The target is an HTH arsR-type domain-containing protein from unclassified Candidatus Aminicenantes.

Target sequence: MNQTILEALFGKTRRSILGLLFRQPDEAFFVRKIIRLANVSPGAALRELKRLSEAGIIVRSTKDNHVLYQASPACPAYIELRSLFIGSP

Starting minibinder sequence: PSEAEVAEARAFILRFASRDPEALRLYRQYRSSGISSDERLRALRRLLRAFGREGMERLFDEYAEYRRARRRQ

Computed backbone of the complex, before any changes:
């Protein structure tokens, strides 16, 4: 993964959330787990998750009345976003 | 990475994008001030699609080589 390229493209909150979700695309994460693992403020995280979901980059779902988010394979440029965060060769 | 390294990476991405007029336009849009978050995300997705999988691989490979050459100086 090339951290310098990521920092050239993204601010901290967006970079941290996308990194978490796109490095583990098969997992849907509870919002509180995203906040904890990405180490971002709750308010910034909630706003960013909403923006990314509305843009179709991540998908929102629910389980037992809790909100989860996951990388969206249907996202335009999904493969390219994966490459950014996994540092493909 | 330092602020200087990030600025260097931004300049590198600009030069890389400059090889394709459409990618250059999208990168400049992505970096521009005064646009909404939605406009910026759309520009980003279009830019990445303009690079494509092969273009993304070239970006990372060339940047890694660029960094190695810089460290040897």
């Amino acid at each position: 993964m090339n951290q310098t390229i990521l920092e050239a493209l993204f601010g901290k909150t967006r970079r941290s959330i996308l990194g978490l979700l796109f490095r583990q695309p098969d997992e849907a994460f509870f919002v509180r787990k995203i906040i904890r693992l990405a180490n971002v403020s709750p308010g910034a995280a909630l706003r960013e998750l909403k923006r990314l979901s509305e843009a179709g980059i991540i998908v929102r779902s629910t389980k037992d009345n809790h909100v989860l988010y996951q990388a969206s394979p249907a996202c335009p440029a999904y493969i390219e976003l994966r490459s950014l965060f996994i540092g493909s060769p | 990475p330092s602020e200087a390294e990030v600025a260097e990476a931004r300049a590198f991405i600009l030069r890389f994008a400059s090889r394709d007029p459409e990618a250059l336009r999208l990168y400049r849009q992505y970096r521009s001030s005064g646009i909404s978050s939605d406009e910026r995300l759309r520009a980003l997705r279009r830019l990445l699609r303009a690079f494509g999988r092969e273009g993304m691989e070239r970006l990372f490979d060339e940047y890694a080589e660029y960094r190695r050459a810089r460290r040897r100086q």

None of these binders was made or tested; their structures and binding effects are all computed predictions.

The first mutation is R49L. Arg49, in the binder's third helix, rests against the target's Pro76 and Ala77. Is predicted binding preserved in this mutant?

Result: No, it is greatly reduced. The mutant cannot be placed reliably on the target, so its contacts are unknown. One possibility is that this position needs a positive charge, since the target's Glu80 is nearby. The starting design remains the current lead.

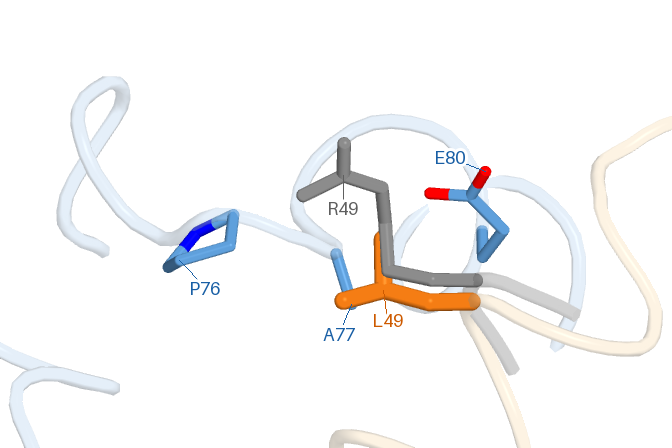
R49L beside the target's Pro76, Ala77 and Glu80, with the old side chain in gray, the new one in orange and target residues in blue. In every panel, a dashed line is a polar contact in that particular model; a bond that most other predictions lack is treated as absent in the text.

Ala9, in the binder's first helix, touches the target's Thr4. Is A9V expected to make a better binder?

Result: No, a much worse one, and the mutation is dropped. No dependable bound arrangement emerges. Valine branches close to the backbone and suits helices less well than alanine, and its extra bulk may not fit against the target.

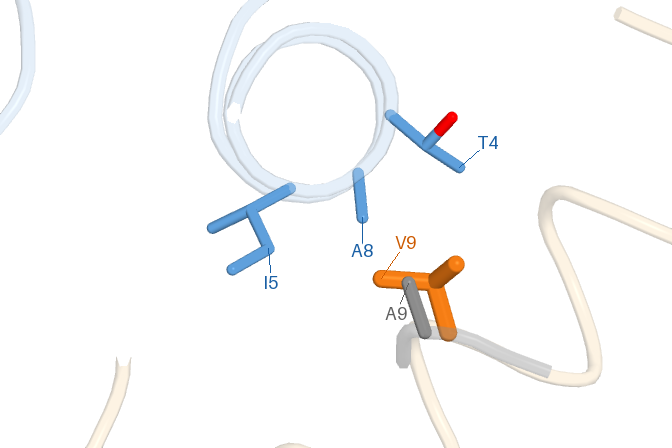
A9V with the target's Thr4, Ile5 and Ala8.

Asp61, in the binder's fourth helix, has no lasting contact with the target. Is D61E predicted to strengthen or weaken binding?

Result: Neither; predicted binding stays about the same. Glutamate keeps the charge and, though longer, also finds no regular partner, which probably explains the tolerance. The current lead keeps Asp61.

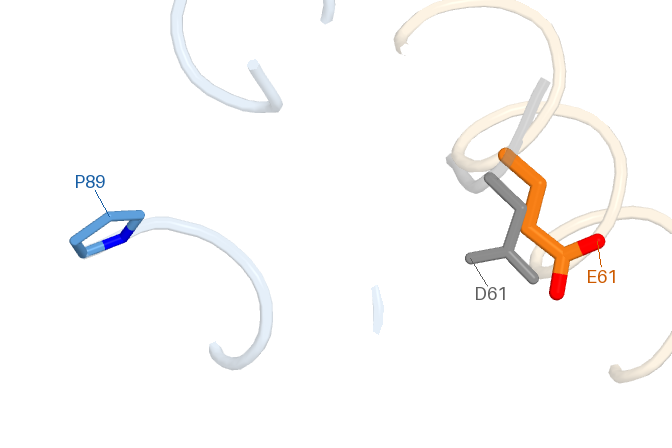
D61E with the target's Pro89.

Arg53, in the binder's fourth helix, lies against the target's Ile79. Does R53L reduce the modelled affinity?

Result: No, modelled affinity increases, and this mutant becomes the current lead. Leu53 touches both Ile79 and Glu80 of the target, although the binder's Leu48 loses contact with target Ala77. A nonpolar leucine is plausibly a better neighbor for isoleucine than a flexible, charged arginine.

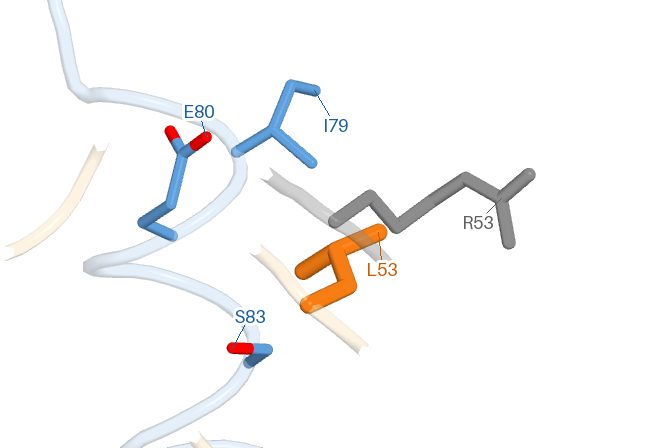
R53L next to the target's Ile79, Glu80 and Ser83.

In the current lead, Arg49 only grazes the target's Pro76, Ala77 and Glu80. Is the R49A mutant predicted to be a stronger or weaker binder?

Result: Far weaker in the prediction, so Arg49 stays. The mutant has no trustworthy placement on the target. Such light contacts hardly explain the loss, but alanine, like leucine, removes a charge that could attract target Glu80 without close packing.

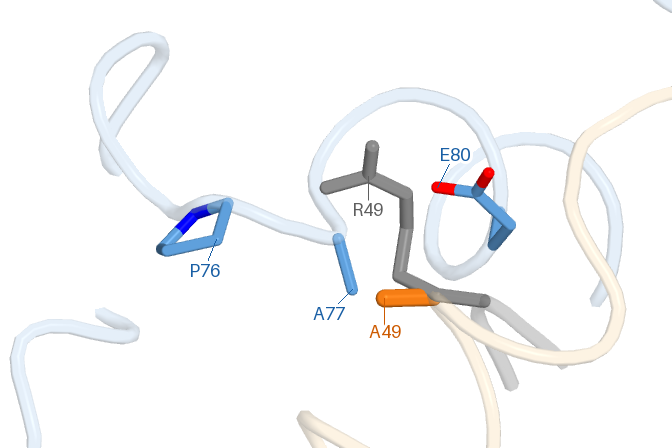
R49A with the target's Pro76, Ala77 and Glu80.

Leu41, in the binder's third helix, sits among the target's Arg14, Leu52, Ala55 and Ile57. Is computed binding preserved in the L41T mutant?

Result: No, it falls sharply, and the current lead is unchanged. Thr41 hydrogen-bonds to target Arg14 and still touches Ala55, while the binder's Arg45 picks up target Cys75. However, the smaller side chain no longer reaches Leu52 or Ile57. In this setting, the hydrogen bond apparently does not repay the lost hydrophobic packing.

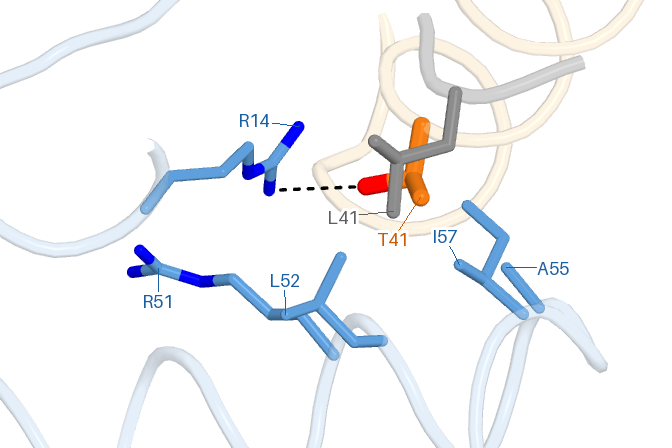
L41T among the target's Arg14, Arg51, Leu52, Ala55 and Ile57.

Leu44, also in the binder's third helix, presses against the target's Phe10. Is L44S expected to make a better binder?

Result: No, a far worse one, so Leu44 is retained. Ser44 scarcely reaches Phe10, and the binder's Pro1 loses target Thr4, although its Tyr30 gains a hydrogen bond to the Phe10 backbone. A small, polar serine probably cannot cover the aromatic ring as leucine does.

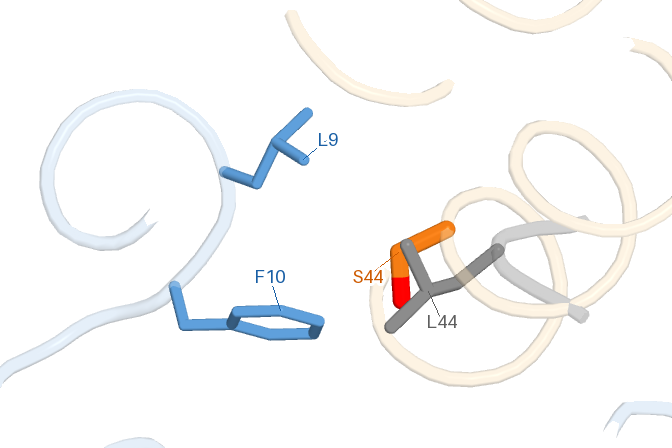
L44S beside the target's Leu9 and Phe10.

The next mutant combines V6L and M56L. Val6, in the binder's first helix, touches the target's Glu7 and Ala8, while Met56, in the fourth, touches target Glu80 and Leu84. Is the pair predicted to strengthen or weaken binding?

Result: It is predicted to strengthen binding, and both mutations join the current lead. Each leucine keeps its predecessor's partners. Elsewhere, the binder's Arg45 and Arg49 gain contacts with target Cys75 and Pro76, respectively. The leucines may seat the helices more snugly, but neither can be credited separately.

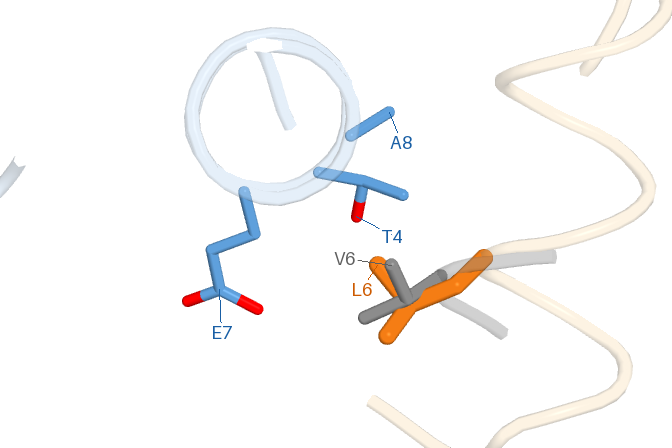
V6L with the target's Thr4, Glu7 and Ala8.

A9L and R49M come together. The binder's Ala9 now brushes the target's Thr4, Ile5 and Ala8. Its Arg49 touches target Pro76 and Ala77, hydrogen-bonds to the Pro76 backbone and forms a salt bridge with Glu80. Does the pair reduce predicted affinity?

Result: Yes, predicted affinity drops steeply, and neither mutation is kept. Met49 retains the packing but loses both polar interactions. Leu9 makes fuller contact with its target neighbors, and binder Arg10 gains a hydrogen bond to the backbone of target Ala8. Yet binder Ile13 loses target Ile5 and Leu9, and binder Leu41 loses target Arg51. Crowding at position 9, lost charge at 49, or both could be responsible.

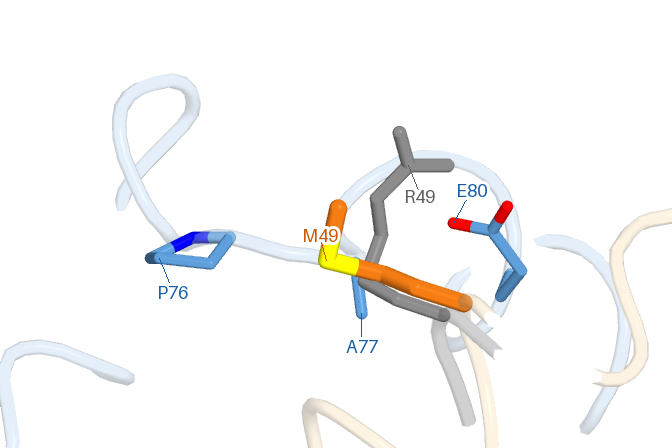
R49M beside the target's Pro76, Ala77 and Glu80.

R49E acts alone on the same binder arginine, with its hydrogen bond to target Pro76 and salt bridge to Glu80. Is this mutant modelled as a stronger or weaker binder than the current lead?

Result: Much weaker in the model, and it is set aside. Glu49 still touches target Pro76 and Ala77 but makes neither polar interaction, and binder Arg45 loses target Cys75. A negative charge near Glu80 likely turns attraction into repulsion, and packing alone seems insufficient here.

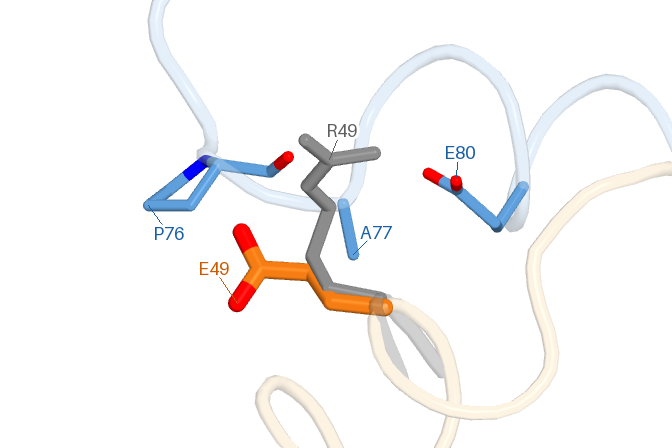
R49E with the target's Pro76, Ala77 and Glu80.

A9F puts an aromatic ring where the binder's Ala9 lightly meets target Thr4, Ile5 and Ala8. Is predicted binding preserved?

Result: No, it is greatly reduced, and Ala9 stays. The mutant finds no convincing position on the target. Together with the valine mutant, and consistent with the double mutant carrying leucine, this suggests that the helices approach too closely here for a larger side chain.

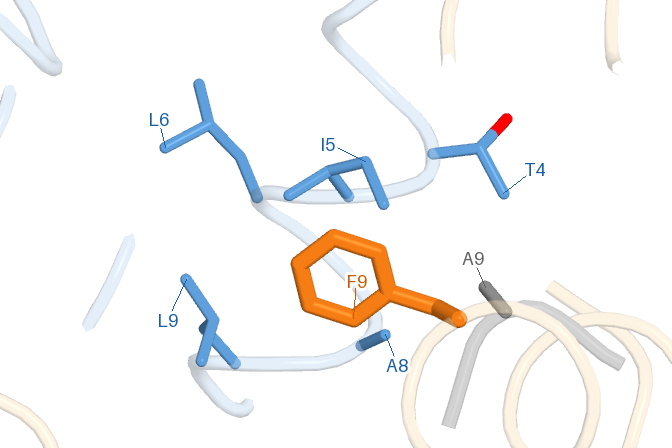
A9F, with the mutant laid onto the earlier design's pose, near the target's Thr4, Ile5, Leu6, Ala8 and Leu9.

In the current lead, Leu41 touches the target's Arg14, Arg51, Leu52, Ala55 and Ile57. Is L41T expected to make a better binder in this background?

Result: Yes, it is, and the mutant becomes the current lead. Thr41 again hydrogen-bonds to target Arg14 and touches Ala55, but now also keeps Leu52. Binder Ser37 gains a hydrogen bond to target Arg51, and binder Arg42 reaches Ala55, while the binder's Arg45 and Phe60 lose target Pro76 and Leu6, respectively. The same mutation fares far worse without V6L and M56L. That pair may shift the binder enough for threonine to add its hydrogen bond at less cost in packing.

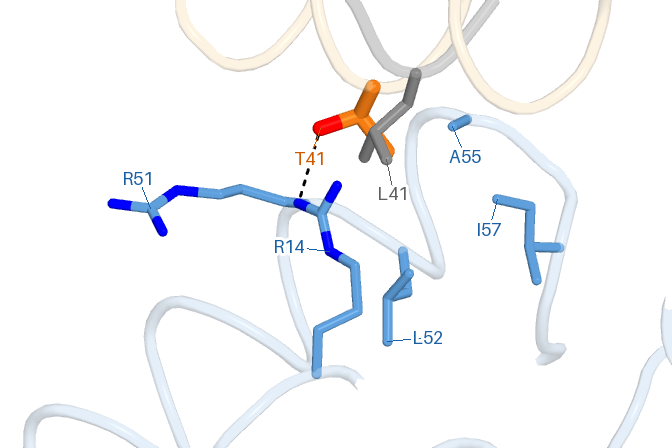
L41T with the target's Arg14, Arg51, Leu52, Ala55 and Ile57.

Y63F and R67Q both fall in the binder's fourth helix. Tyr63 lies against the target's Asn2, Thr4 and Ile5, whereas Arg67 has no consistent partner. Is this mutant predicted to strengthen or weaken binding?

Result: Neither; predicted binding is about level, and the current lead stands. Phe63 keeps the ring's contacts, and Gln67 hydrogen-bonds to target Asn2. The binder's Arg10 and Ile13 gain target Ala8, its Leu44 replaces Thr41 in packing against target Arg14, and its Leu48 loses target Leu84. These gains and losses may cancel.

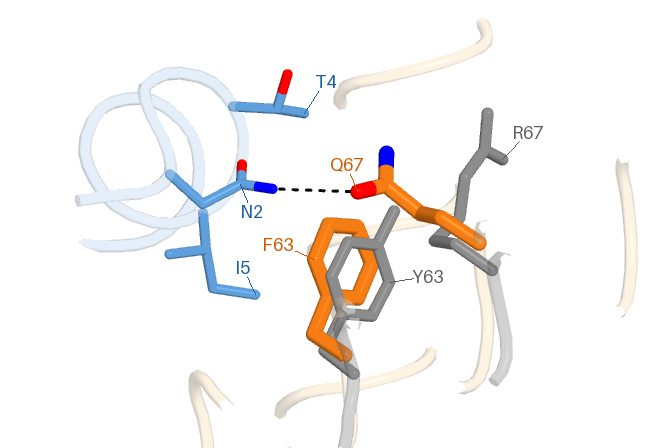
Y63F and R67Q with the target's Asn2, Thr4 and Ile5.

Y63F alone removes the hydroxyl from the binder ring that touches target Asn2, Thr4 and Ile5. Does it reduce computed affinity?

Result: No, computed affinity seems steady, and the mutation is not carried forward. Phe63 keeps Thr4 and Ile5 but loses Asn2, suggesting that the hydroxyl contributes little.

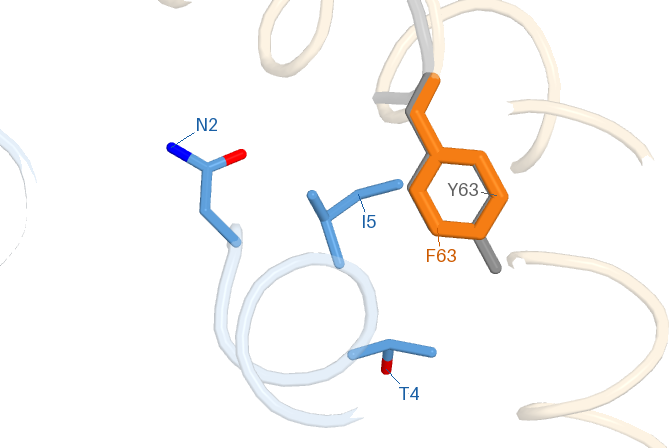
Y63F beside the target's Asn2, Thr4 and Ile5.

R67Q alone replaces a binder arginine that has no stable target contact. Is this mutant predicted to bind more strongly or more weakly than the current lead?

Result: Neither; it is predicted to be about on par, so Arg67 stays. Gln67 again hydrogen-bonds to target Asn2. The binder gains packing at target Leu6 and Ala8 but loses some at Ile5, Arg14 and Leu84. A hydrogen bond at the edge of an interface may add little because water can satisfy the same groups.

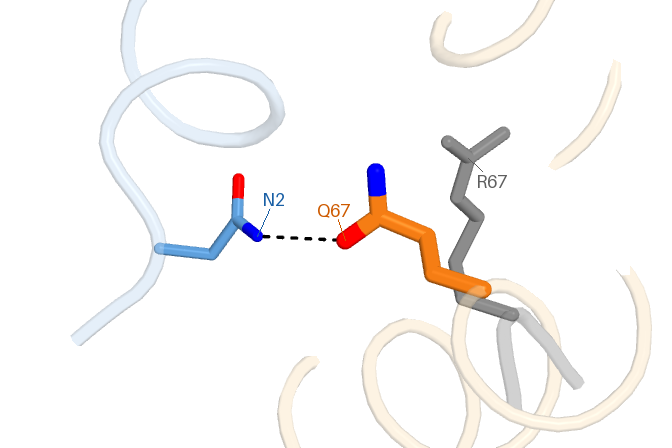
R67Q with the target's Asn2.

R10E is paired with L56V. Arg10, in the binder's first helix, only skims target Ala8, while Leu56, in the fourth, rests on target Glu80 and Leu84. Is modelled binding preserved?

Result: No, it is much reduced, and both mutations are discarded. Without a reliable bound structure, contacts cannot explain the loss. Glu10 might repel the target's Glu7, or the shorter Val56 might fall short of target Leu84; this mutant cannot separate the two.

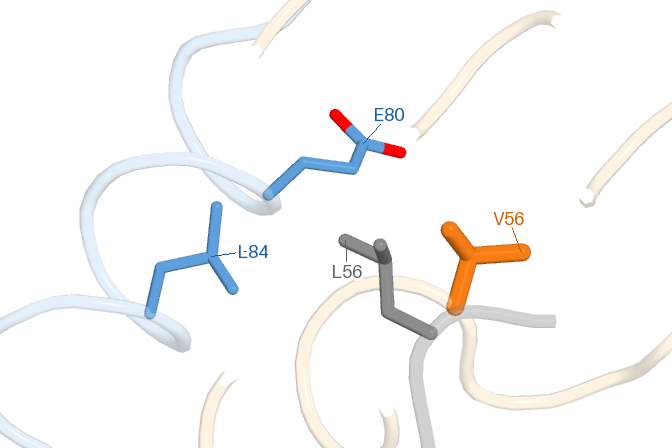
L56V, with the mutant laid onto the earlier design's pose, beside the target's Glu80 and Leu84.

P1Q is combined with D61E. Pro1, in the binder's opening loop, touches target Thr4 and Glu7, while its Asp61 has no regular target partner. Is the pair expected to make a better binder?

Result: No, it is predicted to be about the same, and the current lead is retained. Gln1 keeps Glu7 but loses Thr4, and Glu61 remains unengaged. The proline's contact with Thr4 therefore seems dispensable.

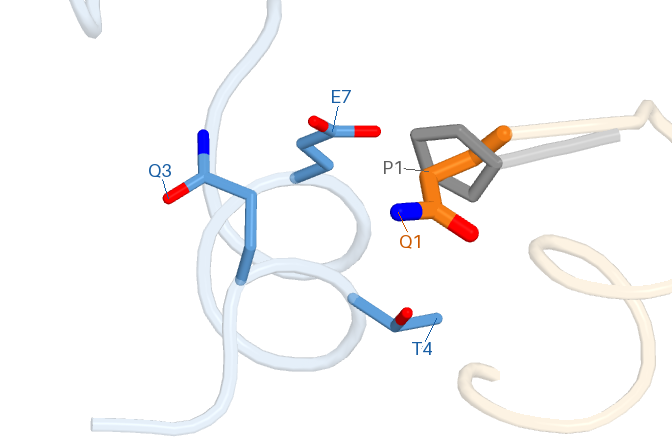
P1Q with the target's Gln3, Thr4 and Glu7.

The best design overall carries V6L, L41T, R53L and M56L. It is predicted to bind far better than the starting design, and its interface is modelled with confidence.

Final sequence: PSEAELAEARAFILRFASRDPEALRLYRQYRSSGISSDERTRALRRLLRAFGLEGLERLFDEYAEYRRARRRQ

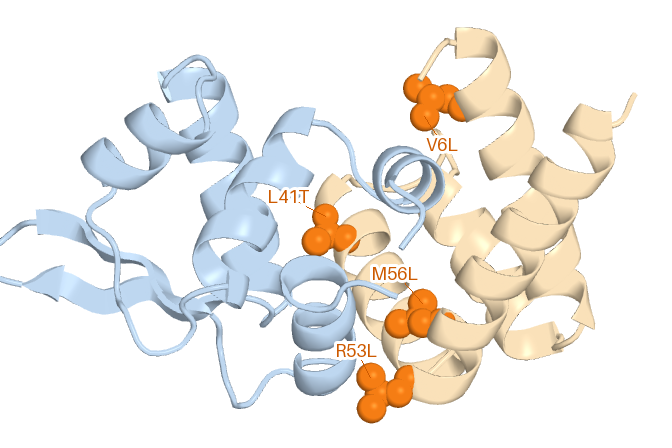
The whole final complex, with the target in pale blue, the binder in pale orange and the side chains that differ from the start as orange spheres.

Against this target, the predictions favor a hydrophobic binder face bordered by specific polar contacts. Binder Leu44 and Leu48 cover target Phe10, binder Leu53 meets target Ile79, and binder Leu48, Leu56 and Phe60 gather around target Leu84. The binder's Leu6, Ile13, Tyr30 and Tyr63 line the target's first helix, with phenylalanine serving about equally well at 63. The leucines at 6 and 56 are supported only as a pair.

Among the polar contacts, the predictions favor arginine at binder position 49, within reach of target Glu80. Threonine at binder position 41, hydrogen-bonded to target Arg14, is favored only in the background containing V6L and M56L. The substitutions tried at binder positions 1, 61 and 67 make little predicted difference. The changes to avoid in the binder, by these predictions, are enlarging Ala9, making Leu44 small and polar, removing or reversing the charge of Arg49, and combining R10E with L56V.